An isoleucine sits on a strand of bacterial 5-hydroxyisourate hydrolase, a greasy side chain flanked by acidic loops. That patch was the target for a series of nanobody mutants, each made from the running best and compared with it. All structures and binding effects here were computed, not measured.

The target sequence: MTRLSTHVLDQRNGKPAAGVLVTLTRVGDPEPIARLRTNADGRLDAPLLEEGEGGTYQLEFEVKDYFEASGVSSPFLDRVPVQVTLAATESYHVPLLITPWSYSVYRGS

The starting nanobody: QLQLVESGGGLVQAGGSMRLSCAASRNLKYYRMGWHRQAPGKQRELVAKITSSKTTYADSVKGRFTISRDNTKNTVYLQMNSLKVEDTAVYYCAAGASSARWLYWGQGTQVTVSS

This is the structural model for those sequences.
Amino acid sequence: MTRLSTHVLDQRNGKPAAGVLVTLTRVGDPEPIARLRTNADGRLDAPLLEEGEGGTYQLEFEVKDYFEASGVSSPFLDRVPVQVTLAATESYHVPLLITPWSYSVYRGS
Amino acid sequence: QLQLVESGGGLVQAGGSMRLSCAASRNLKYYRMGWHRQAPGKQRELVAKITSSKTTYADSVKGRFTISRDNTKNTVYLQMNSLKVEDTAVYYCAAGASSARWLYWGQGTQVTVSS
């Protein structure tokens, strides 16, 4: 069964991004299967997916709301979608690095 | 919007059996499903959960309760055998992708076990 986690880092302010809303959907189905906010360390208190089926999912990060709640203007990026294909027998960690103008996503360890 | 509706609750004598059903408004394939209960004056507790690969039960119900699902009917079941008065509670069906976060909840169905 597959496991999915994330970590959001605020590169503009050099710190973890706390309070970022993250929504997980199955591609082809807009109904959320998870919605969680990042904690003080920029991590989730529970995985987005635990013992899930393999397949193609979308993470969606509310980046603009995060920056504006912290007093930083974010006129360019809004919501950041990340589509990933997960094998049924693997664990995935998918960090997101953000500024108001850019993001980087990768598979961590 | 995923909707969950429980049915099958009611009054039953101690030692008896009952089956609860949870009908979903869409396919449950990608959801973790669980049954929770809340007795009067107590916190809601997980009773049973089912994923695509395994089932898990609270210690208080192991060997007596069985969770199952039929994804072709979008339905989850809780078979309750050897019922005890302390099983009296409102039973809720829930769905989500994480055990710490249950995103969708049914309205609940009352189960009353009389001595």
């Amino acid at each position: 069964m597959t496991r999915l986690s994330t970590h959001v880092l605020d590169q503009r302010n050099g710190k973890p991004a706390a309070g970022v809303l993250v929504t997980l959907t199955r591609v082809g189905d807009p109904e959320p299967i998870a919605r969680l906010r990042t904690n003080a360390d920029g991590r989730l208190d529970a995985p987005l997916l635990e013992e899930g089926e393999g397949g193609t999912y979308q993470l969606e990060f509310e980046v603009k709301d995060y920056f504006e709640a912290s007093g930083v203007s974010s006129p360019f990026l809004d919501r950041v979608p990340v589509q990933v294909t997960l094998a049924a027998t693997e664990s995935y960690h998918v960090p997101l690095l953000i500024t108001p103008w850019s993001y980087s996503v990768y598979r961590g360890s | 919007q995923l909707q969950l509706v429980e049915s099958g609750g009611g009054l039953v004598q101690a030692g008896g059996s009952m089956r609860l059903s949870c009908a979903a408004s869409r396919n449950l394939k990608y959801y973790r499903m669980g049954w929770h209960r809340q007795a009067p004056g107590k916190q809601r507790e997980l009773v049973a959960k089912i994923t695509s690969s395994k089932t898990t039960y609270a210690d208080s119900v192991k060997g007596r309760f069985t969770i199952s699902r039929d994804n072709t009917k979008n339905t989850v079941y809780l078979q309750m055998n050897s019922l005890k008065v302390e099983d009296t509670a409102v039973y809720y069906c829930a769905a989500g992708a994480s055990s710490a976060r249950w995103l969708y909840w049914g309205q609940g169905t009352q189960v009353t076990v009389s001595s």

Residues are numbered sequentially along each chain, not by an antibody scheme. Mutated positions always belong to the binder, and the residues they contact belong to the target.

The first mutant combined R to K at position 32, L to V at 103 and Y to H at 104. In CDR1, R32 had formed a salt bridge with target E50. In CDR3, L103 had lain along target P32 through R35, and Y104 had hydrogen-bonded to E31 and the P32 backbone. Predicted engagement faded sharply. No reliable pose emerged, so the smaller side chains may have fallen short of their partners, but none could be blamed individually.

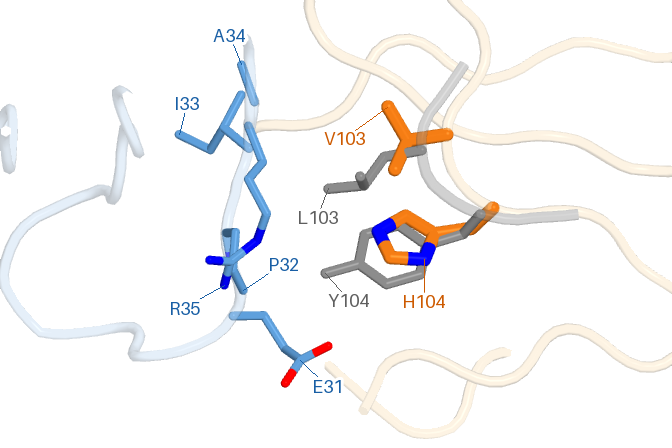
L to V at 103 and Y to H at 104, with old side chains in gray, new ones in orange and target E31 through R35 in blue. Only one of the repeated predictions is pictured each time, with dashes for its possible hydrogen bonds; the text counts only contacts that most of the models share.

Next came R to L at position 26 in CDR1, K to Y at 54 in CDR2 and S to N at 99 in CDR3. The first two had formed salt bridges with target D29 and E51, respectively, while S99 had hydrogen-bonded to E50. The modelled hold was far looser, and the binder could not be placed with confidence. Removing two positive charges opposite acidic loops was a plausible cause.

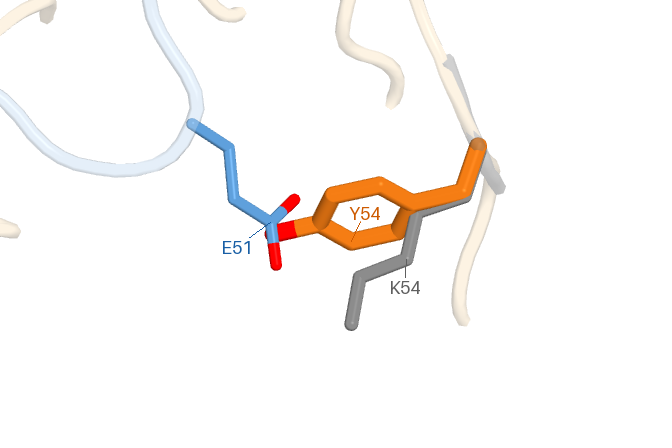
K to Y at 54 near target E51, laid onto the earlier design's pose.

R to Q at position 101 changed a CDR3 residue that had rested against target L36. With it in place, the binder was predicted to bind better. Q101 kept that contact, leaned on target R35 and hydrogen-bonded to its backbone. The neutral amide probably helped through that bond, and perhaps by removing a positive charge near the target's arginine. This mutant became the running best.

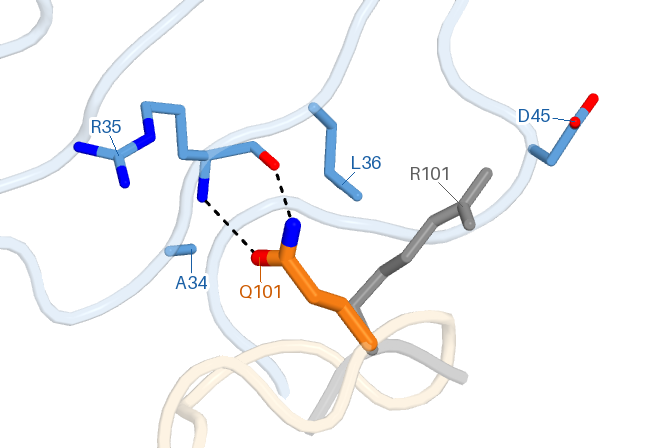
R to Q at 101, with target A34, R35, L36 and D45.

Y to L at position 30 replaced a CDR1 ring that had hydrogen-bonded to the target's R26 and touched I33 and E53. The mutant was expected to bind about as well as the running best. Leucine touched all three without the hydrogen bond, while binder K29 gained a salt bridge to target E53. The lost bond seemed either dispensable or compensated, and Y30 stayed.

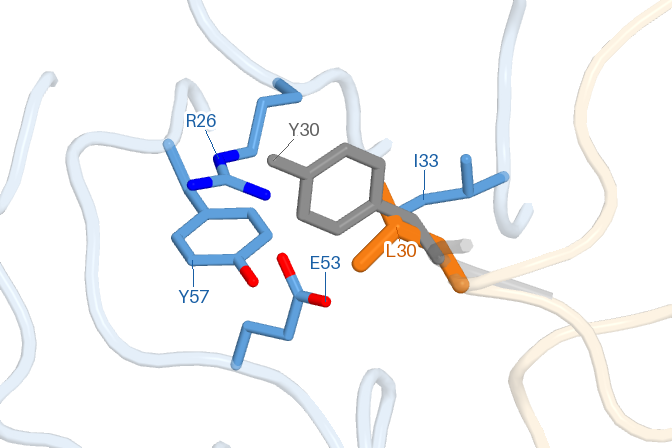
Y to L at 30, with target R26, I33, E53 and Y57.

S to R at position 98 was paired with L to K at 103. S98 had bonded to the backbone of target P47 and touched L48, while L103 had covered the stretch around I33. Computed engagement waned dramatically, leaving no dependable pose. Long, charged side chains may have suited these largely nonpolar spots poorly, despite the acids nearby.

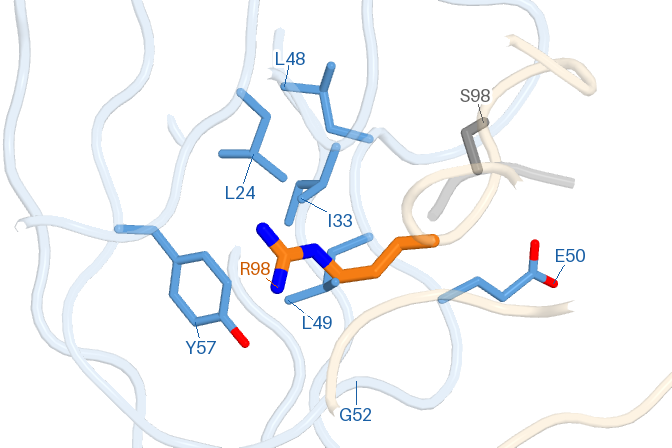
S to R at 98 near target I33, L48, L49 and E50, laid onto the earlier design's pose.

Another CDR3 mutant carried A to I at position 97, S to W at 98 and L to Y at 103. A97 had paired backbone to backbone with target I33, S98 had met P47 and L48, and L103 had spanned P32 through R35. Together, the mutations severely impaired predicted binding. The model found no convincing arrangement, possibly because the added bulk kept the two backbones apart.

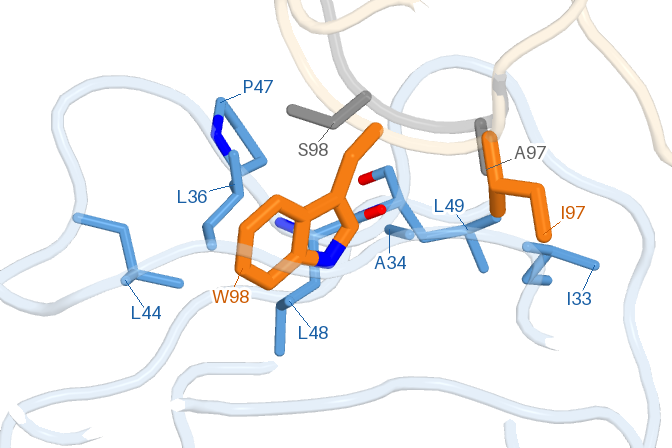
A to I at 97 and S to W at 98 near target I33, P47 and L48, laid onto the earlier design's pose.

Y to L at position 31 came with L to F at 103. Y31, in CDR1, had touched target I33 and bonded to the P32 backbone, on the same stretch that L103 covered. Engagement faded in the prediction. Both replacements kept their predecessors' packing partners, but the bond to P32 vanished, and binder L2 and R26 no longer pressed against target E31. Either the missing hydroxyl or the larger ring could have been responsible.

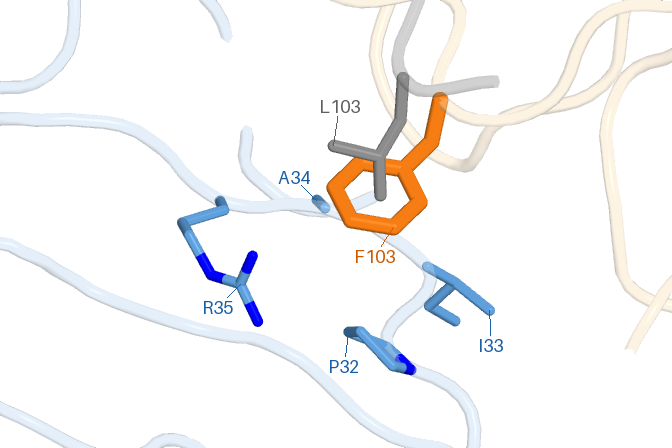
L to F at 103, with target P32, I33, A34 and R35.

The next mutant spanned all three CDRs: R to L at position 32, T to G at 51 and S to N at 98. By now R32 only grazed target E50, while T51 bonded to E51 and S98 to the P47 backbone. The predicted hold was tighter. N98 bonded to the backbones of both P47 and L48, whereas L32 and G51 made little contact. Binder K49 gained a salt bridge to target E50, and binder S52 added bonds to the backbone of target E51 and G52. The acidic loop may have settled more snugly, though no single mutation could take the credit. All three were carried forward.

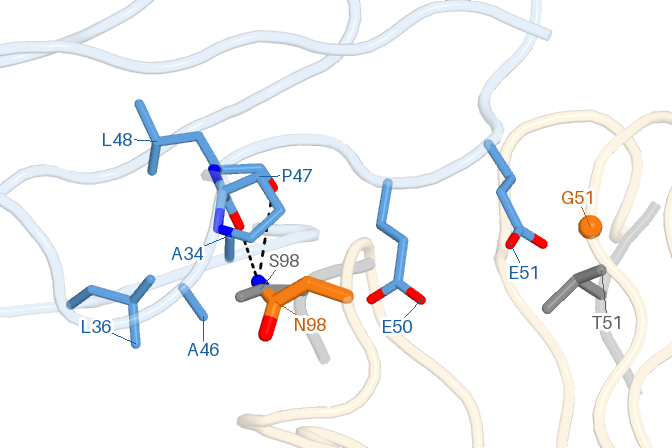
S to N at 98 and T to G at 51, with target P47, L48, E50 and E51.

A to V at position 97 and N to M at 98 altered neighbors that had bonded to the target's backbone, A97 at I33 and E50, and N98 at P47 and L48. With these in place, the binder was predicted to bind much worse, and its placement was uncertain. Valine's branch may have crowded the strand, and methionine had no amide with which to replace asparagine's bonds.

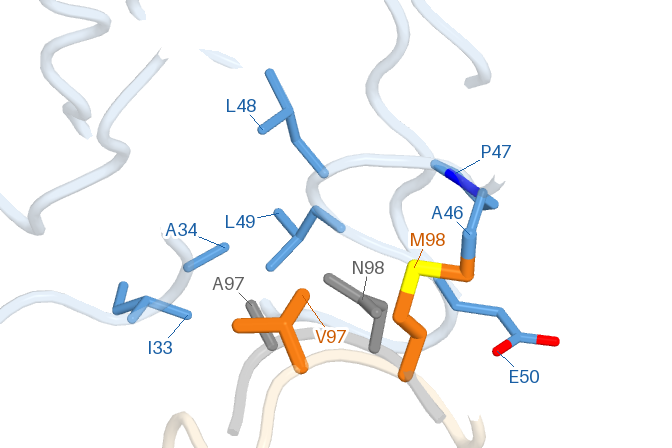
A to V at 97 and N to M at 98, with target I33 and P47 through E50.

Y to S at position 30 accompanied K to N at 54. Y30 had contacted the target's R26 and E53, and K54 had touched M1 and formed a salt bridge with E51. The mutant was expected to bind about as avidly as the running best, which stayed in place. S30 kept a hydrogen bond to target R26, and N54 hydrogen-bonded to E51, suggesting that smaller polar residues could do similar work here.

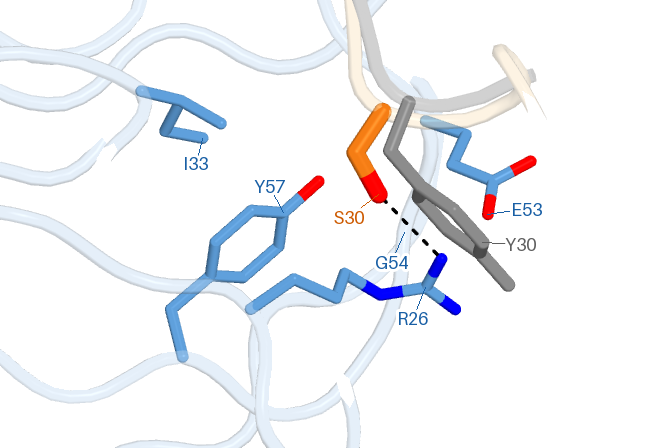
Y to S at 30, with target R26, I33, E53 and Y57.

Within CDR1, R to K at position 26 was joined by K to H at 29. Binder R26 had formed salt bridges with target D29 and E31, and binder K29 had rested on E53. Modelled engagement intensified. K26 preserved the salt bridges, H29 added a hydrogen bond to E53, and binder Y30 switched its hydrogen bond from target R26 to D29. A better fit to the acidic loops seemed likely, although the two mutations' shares could not be separated. Both entered the running best.

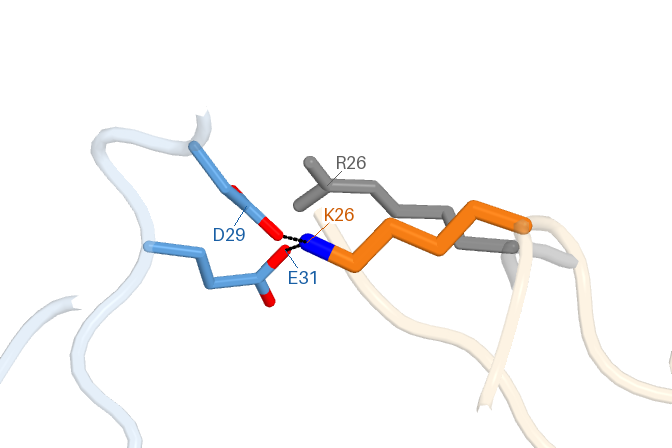
R to K at 26, with target D29 and E31.

Q to F at position 101 exchanged the amide that had contacted target R35 and L36 for an aromatic ring. This mutation impaired predicted binding. F101 touched L36 and A46 but made no bond to the R35 backbone, and binder N98 lost its bond to target L48. As in the comparison with arginine, glutamine's advantage appeared to lie in its hydrogen bond.

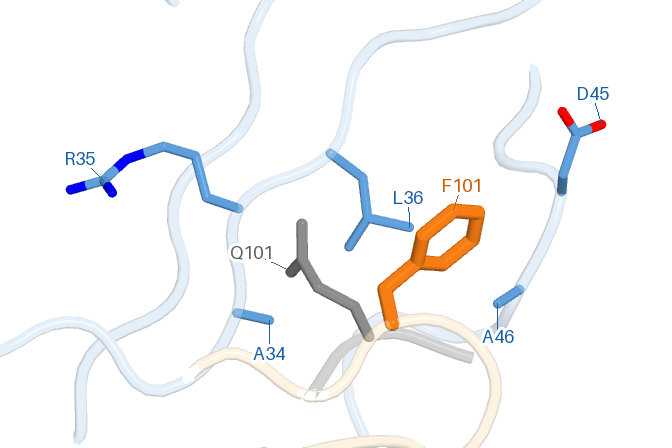
Q to F at 101, with target R35, L36, D45 and A46.

Then came K to R at position 26, S to R at 52 and A to L at 100. K26 had paired with target D29 and E31, S52 had bonded to the backbone of E51 and G52, and A100 had just brushed A46. Predicted engagement fell steeply. L100 reached target D45 and A46, but binder R26 bridged only to D29, and R52 merely lay against E53. Losing serine's close fit to the loop plausibly contributed.

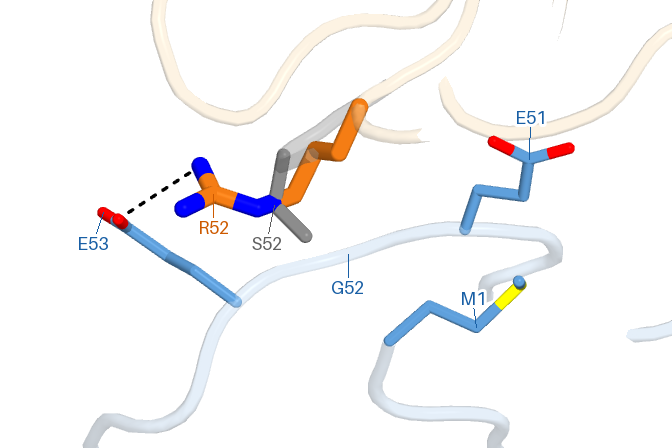
S to R at 52, with target M1, E51, G52 and E53.

Y to L at position 31 was combined with G to N at both 51 and 96. Y31 had rested on target I33, while G51 and G96 had only skimmed E51 and I33, respectively. The computed hold was much looser. L31 still met I33, N96 made little contact and N51 gained bonds to E51, although binder S52 lost its backbone pairing there. These contacts did not explain so large a drop; the glycines may have allowed loop shapes that asparagine disturbed.

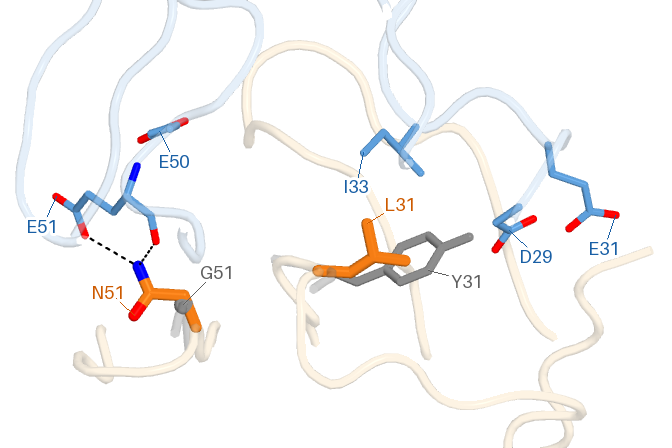
Y to L at 31 and G to N at 51, with target D29, E31, I33, E50 and E51.

S to D at position 52 and L to R at 103 changed residues that had contacted target E51 through E53 and P32 through A34, respectively. With both in place, the binder was expected to bind far worse. No trustworthy pose remained to inspect, but aspartate could have been repelled by the glutamates, and arginine was probably a poor match for a nonpolar patch.

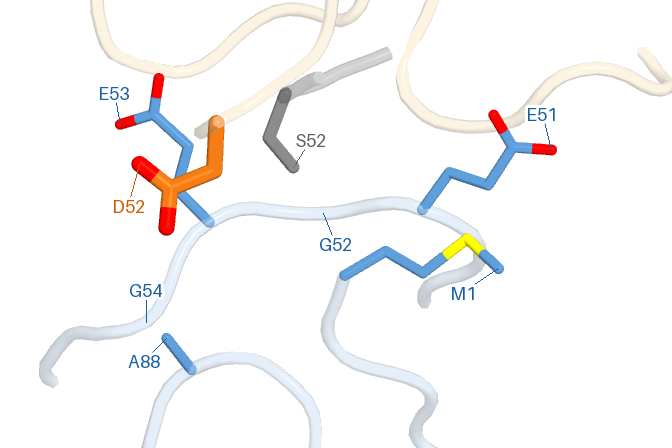
S to D at 52, with target M1, E51, G52 and E53.

S to F at position 99 replaced a serine that had bonded to target E50 through both backbone and side chain. The mutant was predicted to bind less avidly than the running best. F99 kept the backbone bond and lay against E50 and E51, but the side-chain bond disappeared, as did binder K49's salt bridge to E50. That glutamate apparently preferred polar partners to a ring.

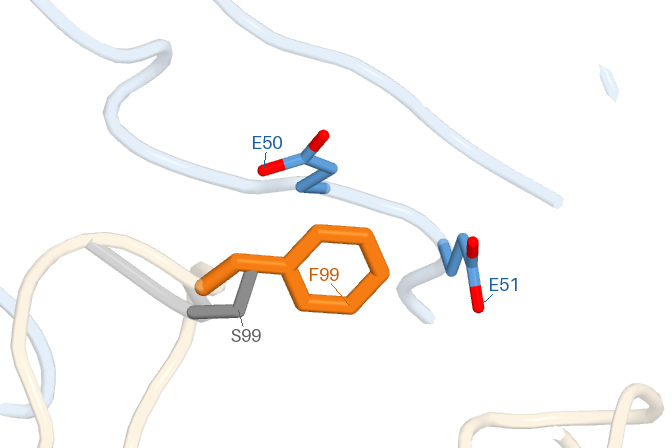
S to F at 99, with target E50 and E51.

Y to L at position 31 was also tested alone, where tyrosine had leaned on target I33. Modelled engagement persisted essentially unchanged, and Y31 was retained. Leucine made the same contact, so nonpolar packing seemed sufficient. This pointed to the glycine replacements as the trouble in the earlier triple mutant. It said less about the pairing with F103, tested when Y31 still had a hydrogen bond to lose.

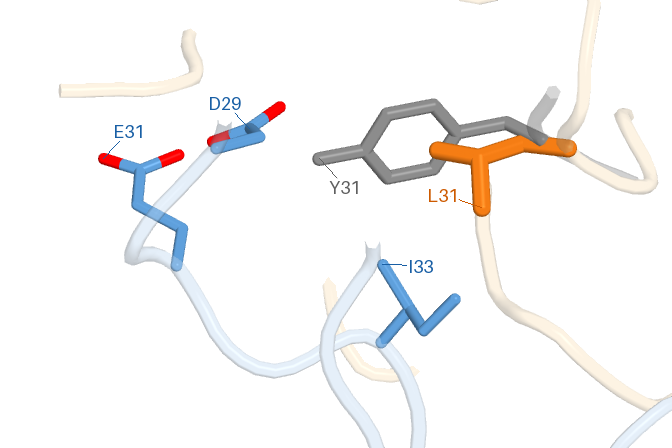
Y to L at 31, with target D29, E31 and I33.

A to V at position 97, S to N at 99 and Y to L at 104 all fell within CDR3. A97 had paired with the backbone of target I33 and E50, S99 had bonded to E50, and Y104 had contacted E31 and P32. The combination greatly impaired predicted binding and gave no credible pose. Crowding at 97 and disrupted hydrogen bonds at the other positions were both possible causes.

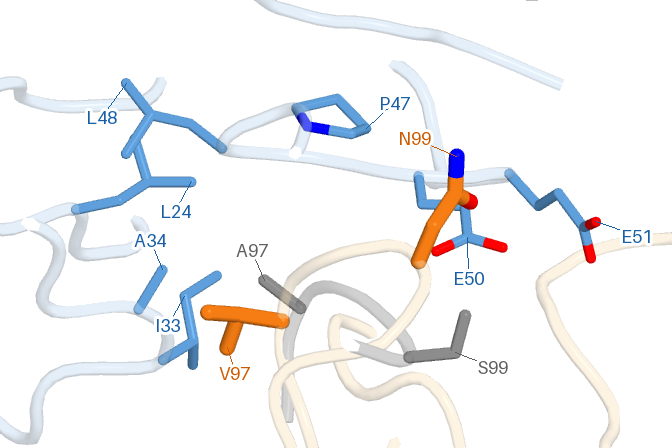
A to V at 97 and S to N at 99 near target I33, E50 and E51, laid onto the earlier design's pose.

The best design overall therefore carried K26, H29, L32, G51, N98 and Q101. Its interface was confidently modelled, and it was predicted to bind far better than the start.

Its sequence: QLQLVESGGGLVQAGGSMRLSCAASKNLHYYLMGWHRQAPGKQRELVAKIGSSKTTYADSVKGRFTISRDNTKNTVYLQMNSLKVEDTAVYYCAAGANSAQWLYWGQGTQVTVSS

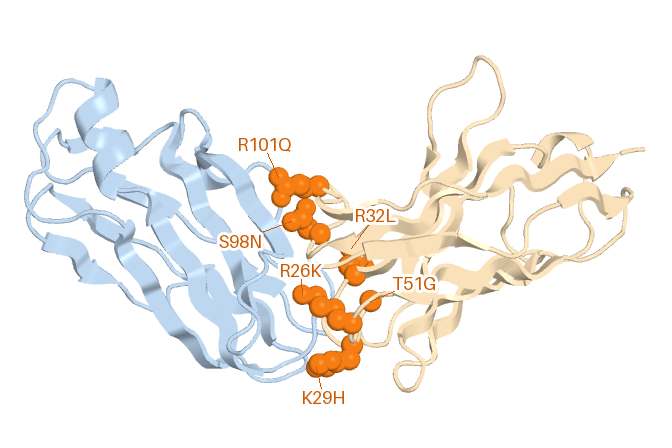
The whole final complex, with the target in pale blue, the binder in pale orange and side chains that differ from the start as orange spheres.

The predictions favored a CDR3 that lay close along the target's backbone: a small A97 against target I33 and L49, a nonpolar L103 over P32 through A34, and Y104 beside E31 and P32. Around these they favored neutral hydrogen-bonding side chains, with N98 reaching the backbone of target P47 and L48, S99 meeting E50, and Q101 holding the R35 backbone. Single mutations supported the choices at 99 and 101, while the others rested on combinations.

Facing the acidic loops, the favored binder offered positive charges at 26 and 49, a hydrogen-bonding H29 and a small S52 beside G51. Binder positions 30, 31 and 54 were more forgiving. The predictions argued against phenylalanine at 99 or 101 and, less directly, against extra bulk at 96 or 97, long or bulky side chains at 98, and charge at 52 or 103.